# Side-chain replacements in a minibinder against a CMD domain protein

The surface that this minibinder covers on its target, a CMD domain protein from Pseudomonadota, is mostly helical. Aliphatic and aromatic side chains form much of it, interspersed with polar residues and bordered by basic side chains toward one end and an acidic loop toward the other. The 69-residue binder lays its first helix along this surface, with support from its second helix and the adjoining loops. Everything said here about structure and binding is computed rather than measured.

Target sequence: MTTPDLVDQLVGLAPGQPLHAVRHQREKVVQATQGSLEALFDPALPGLPLSERLAVAVYACRLTPAPELATYYLARLKEAGADAALLDTVQQDAPAATPRLAAIFEFTRKLIINPVEGDEAALKTLPEAGLSTPAVVALSQLIAFLSYQVRLVAGLKAIQSLEQSA

Starting binder sequence: SLVEEVEDAAVRLFARLIVALYRAMEDPQAERVRQRVRALREIAPGDPEVEREVREIERILAEKLRRAQ

Each variant makes one replacement in the current lead, the best binder so far, and is compared with it. The starting design is the first lead.

## L17A

Binder L17, in the first helix, rests against target P115 and A144. Shortening it to alanine is expected to hurt. A17 keeps P115 but no longer reaches A144, and binder M25 loses target L123. The leucine probably fills space that a methyl group leaves empty.

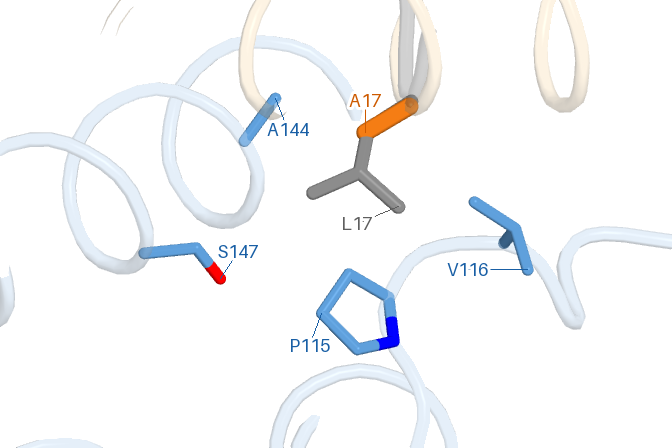
L17A beside target P115, V116, A144 and S147, with the old side chain in gray, the new one in orange and target residues in blue. Only one of the repeated predictions is pictured each time, with dashes for its possible hydrogen bonds; the description keeps to bonds found in a majority of the models.

## V33K

In the binder's second helix, V33 only grazes target Q141. The lysine variant is expected to be a much weaker binder. It cannot be placed reliably on the target, which so marginal a contact does not explain; the charge may disturb the binder's own packing.

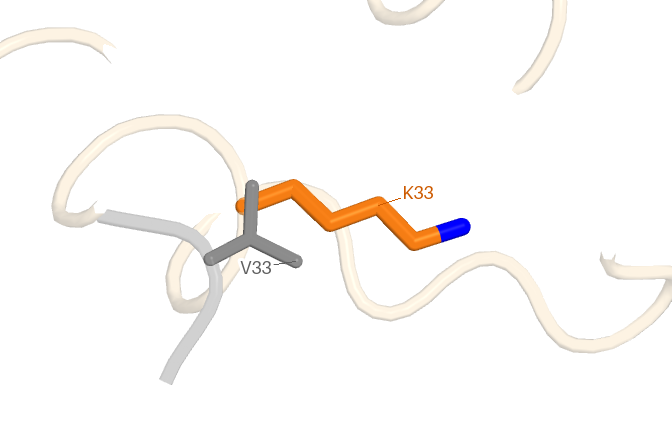
V33K, with no target residue near enough to be drawn.

## M25R

Binder M25 lies in the loop after the first helix, against target L123 and V137. Arginine here is expected to hurt greatly. The prediction yields no dependable binding arrangement, plausibly because a charged group is poorly accommodated between two aliphatic side chains.

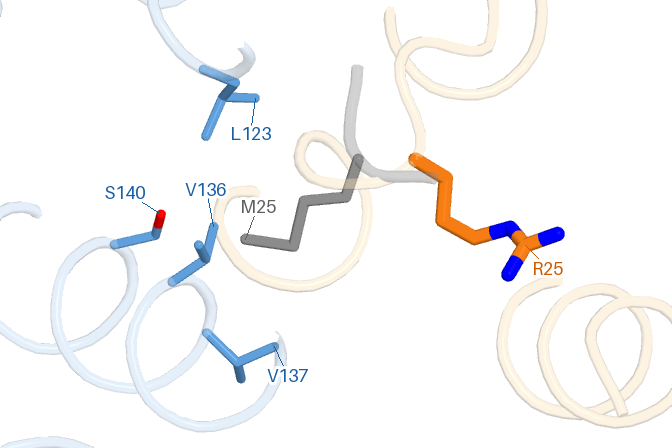
M25R laid onto the earlier design's pose, with target L123, V136, V137 and S140.

## F14V

Midway along the first helix, binder F14 meets target A144, F145 and Y148. With valine in its place, the design is expected to bind far more weakly. No convincing complex emerges, suggesting that this aromatic patch needs more surface than a short, branched side chain offers.

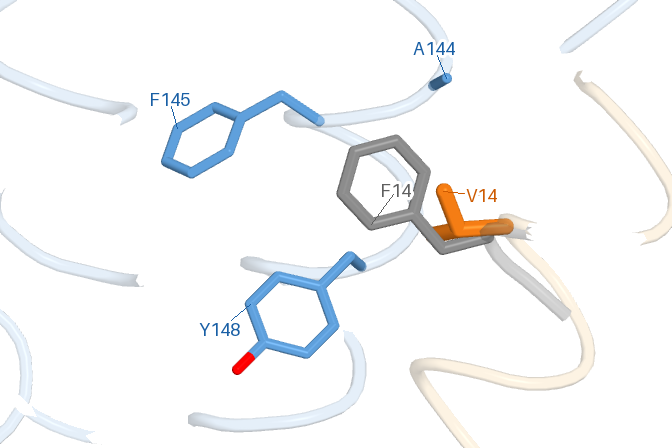
F14V with target A144, F145 and Y148.

## A20R

Binder A20, late in the first helix, makes only glancing contact with target G118. Replacement by arginine is expected to help greatly, and this variant becomes the current lead. R20 lies against target V116. Its length probably extends the interface to a surface beyond alanine's reach, and no salt bridge is seen.

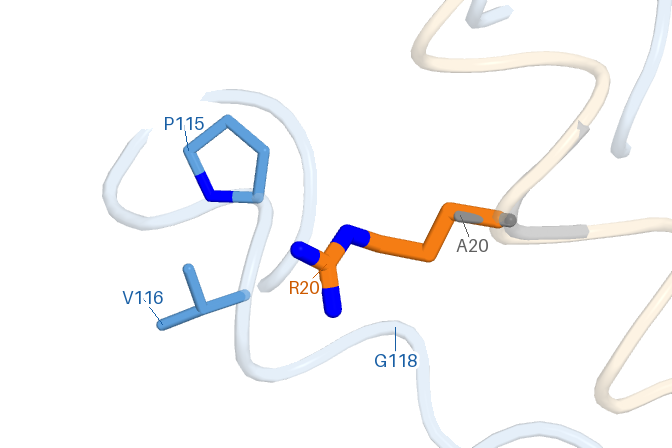
A20R with target P115, V116 and G118.

## V54L

V54 sits in the binder's third helix and has no persistent contact with the target. Leucine is expected to make little difference, and it is not carried forward. L54 also stays off the interface. Elsewhere, binder R20 gains target G118 and binder R36 gains target L40 and Q141, while binder R32 loses target V137, apparently to no net effect.

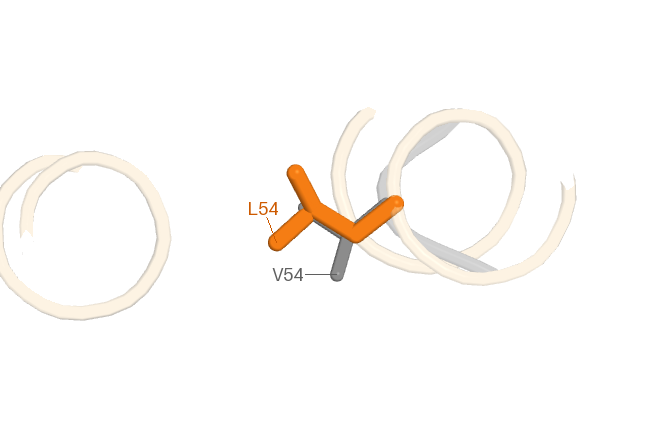
V54L, with no target residue within drawing distance.

## F14W

This replacement puts tryptophan at binder F14, whose ring contacts target A144, F145 and Y148. Predicted binding is essentially unchanged, so the current lead keeps phenylalanine. W14 has the same partners, with some contact shifts farther along the helix. Together with the valine result, this suggests that the site needs a large side chain and accepts either aromatic ring.

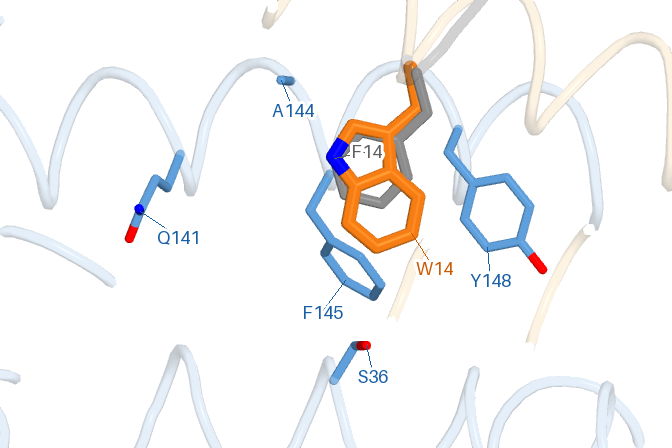
F14W with target S36, Q141, A144, F145 and Y148.

## E42Y

Binder E42, in the second helix, skims target K28, V29 and A32. A much weaker binder is expected when it becomes tyrosine. Y42 only brushes K28 and V29, while binder R32 loses target V137 and its backbone hydrogen bond with target Q141. Glutamate may suit the nearby lysine electrostatically, although no salt bridge is modelled.

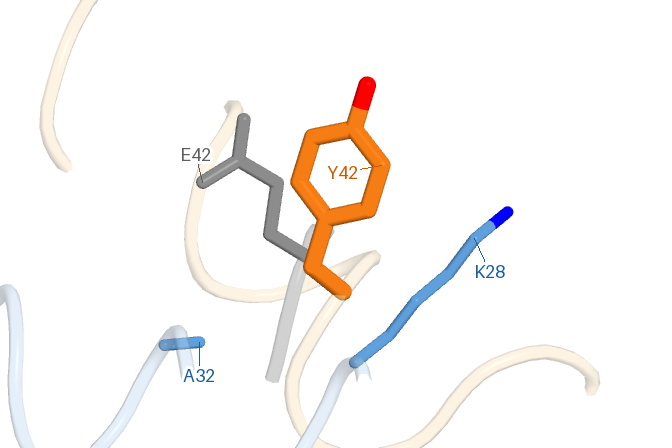
E42Y with target K28 and A32.

## Q29A

In the loop before the second helix, binder Q29 leans on target T133 and V137. Trimming it to alanine is expected to hurt badly. A29 scarcely reaches either residue. A new hydrogen bond from binder R20 to the backbone of target G118 seems not to compensate for the lost packing.

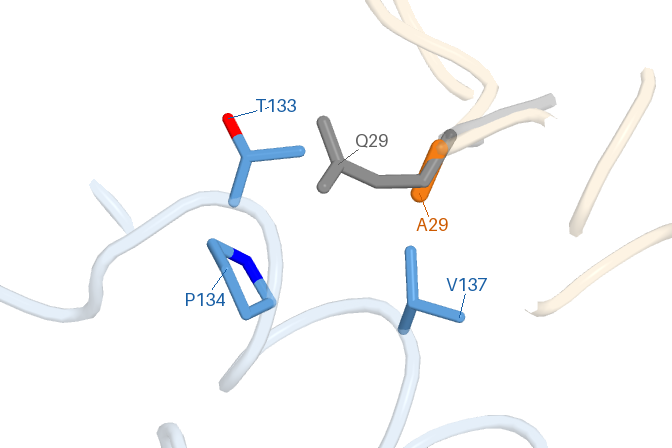
Q29A with target T133, P134 and V137.

## D27Q

Binder D27, in the same loop, sits against target T133. The glutamine variant is expected to be a weaker binder. Q27 touches target T133 and V137 only lightly, although the binder's first helix gains contacts. The shorter, charged aspartate may be better at holding this loop in shape.

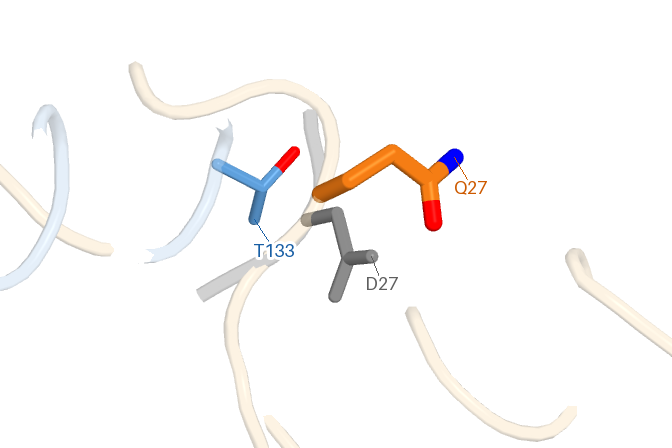
D27Q with target T133.

## I43K

Near the end of the second helix, binder I43 nestles against target A32 and Y148. Lysine is expected to weaken binding sharply. K43 retains both partners and adds a hydrogen bond to target S36, while contacts elsewhere rearrange. The cost of placing a charge in a largely nonpolar site probably outweighs that bond.

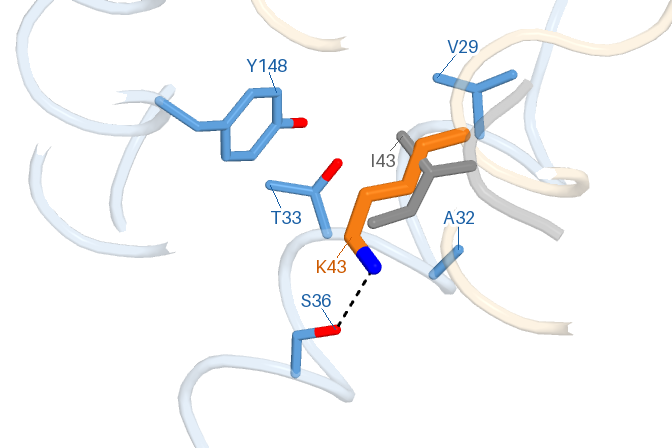
I43K with target V29, A32, T33, S36 and Y148.

## A10L

Binder A10 faces target Y148 from the first helix. Enlarging it to leucine is expected to hurt severely. L10 reaches target R151 and L152 as well as Y148, but binder V6 loses target L152 and G155, and binder L13 loses R151. The extra bulk appears to displace its neighbours, perhaps by propping the helix away from the surface.

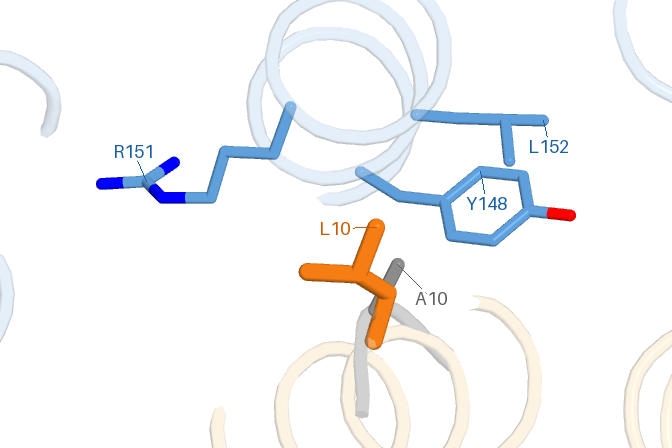
A10L with target Y148, R151 and L152.

## E7Q

Early in the first helix, binder E7 forms a salt bridge with target R26. Glutamine, its neutral counterpart, is expected to give a far weaker binder. Q7 contacts target V29, Y148 and L152 and hydrogen-bonds to Y148, but the salt bridge is gone. Because the two side chains are similar in size, the lost charge is the likely cause.

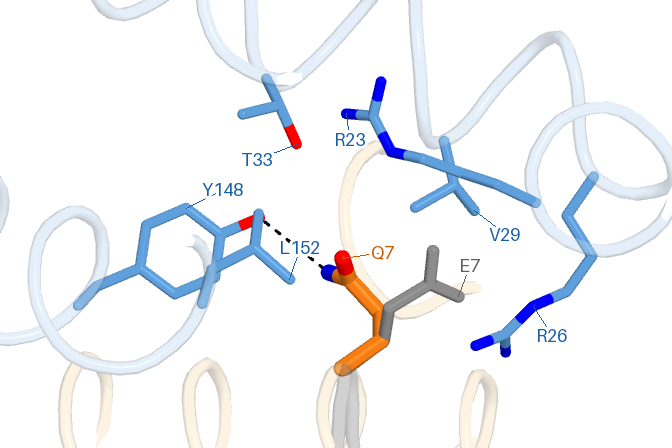
E7Q with target R23, R26, V29, T33, Y148 and L152.

## E7L

Here binder E7, the partner of target R26, becomes leucine. This replacement is also expected to hurt greatly. The variant has no well-defined position on the target. Neither a polar nor a nonpolar neutral residue substitutes for glutamate, which supports a need for negative charge.

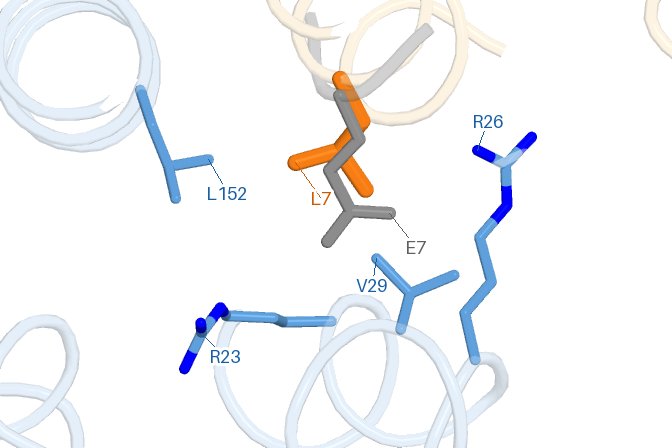
E7L with target R23, R26, V29 and L152.

## I43W

Tryptophan takes the place of binder I43, next to target A32 and Y148. The variant is expected to be a weaker binder, though the loss is smaller than with lysine. W43 adds target S36 and F145 to those contacts, but binder P45 loses target V29, and binder R32 loses its backbone hydrogen bond with target Q141. The ring probably suits the site chemically while being too bulky for it.

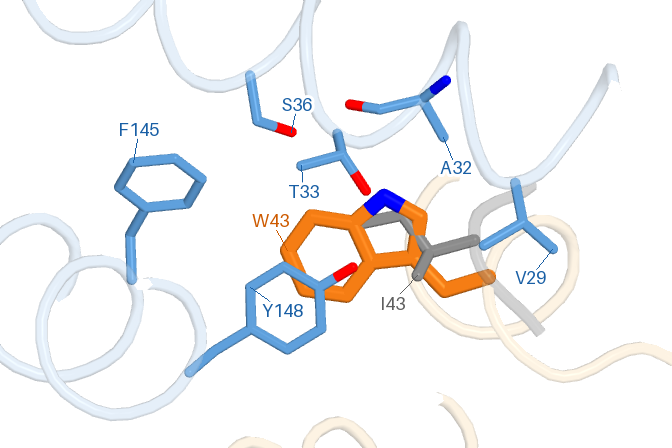
I43W with target V29, A32, T33, S36, F145 and Y148.

## I18L

Binder I18, in the first helix, presses on target Q141 and A144. The leucine variant is expected to be a stronger binder and becomes the current lead. L18 keeps the same partners, so its own contacts do not explain the gain. Moving the branch point away from the backbone may let the helix settle better, consistent with binder R20 gaining target G118 and binder A24 gaining target L123.

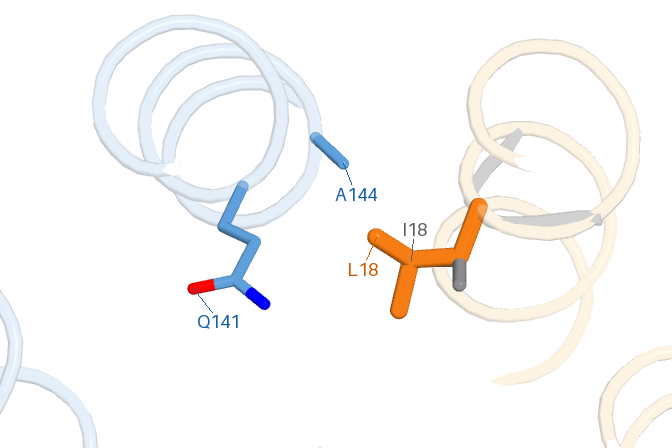
I18L with target Q141 and A144.

## A20R+I18L and the preferences of the target

The best design of the series is A20R+I18L. It is expected to be a much stronger binder than the starting design, and its interface is predicted with confidence.

Final binder sequence: SLVEEVEDAAVRLFARLLVRLYRAMEDPQAERVRQRVRALREIAPGDPEVEREVREIERILAEKLRRAQ

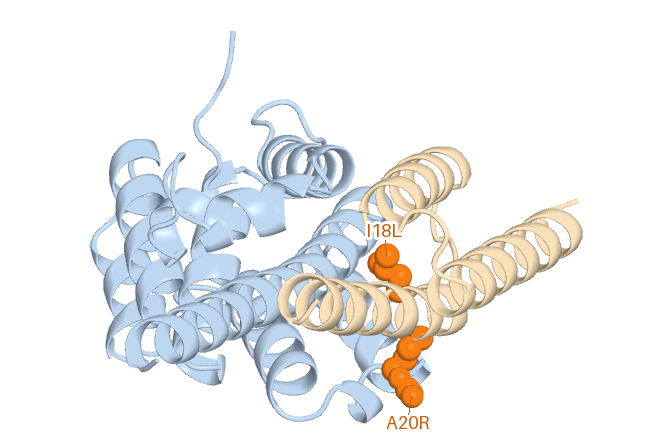
The whole final complex, with the target in pale blue, the binder in pale orange and the A20R+I18L side chains as orange spheres.

The predictions favor a closely fitted, mainly nonpolar first helix. On the binder, this means a small residue at position 10 against target Y148, an aromatic ring at 14 against target A144, F145 and Y148, and leucines at 17 and 18 around target A144. Flanking this core, they favor glutamate at binder position 7, paired with target R26, and a long arginine at 20, reaching target V116 and G118.

Beyond that helix, the predictions favor keeping binder M25 against target L123 and V137, binder D27 and Q29 beside target T133, and a medium-sized nonpolar residue at binder position 43. Binder V33 and E42 are also best retained despite their faint contacts. The changes to avoid in the binder are positive charge at 25, 33 or 43, loss of the acid at 7, added bulk at 10 or 43, and shortened side chains at 14, 17 or 29. On this surface, extra contacts are not expected to help when they cost the salt bridge or the fit of neighbouring residues.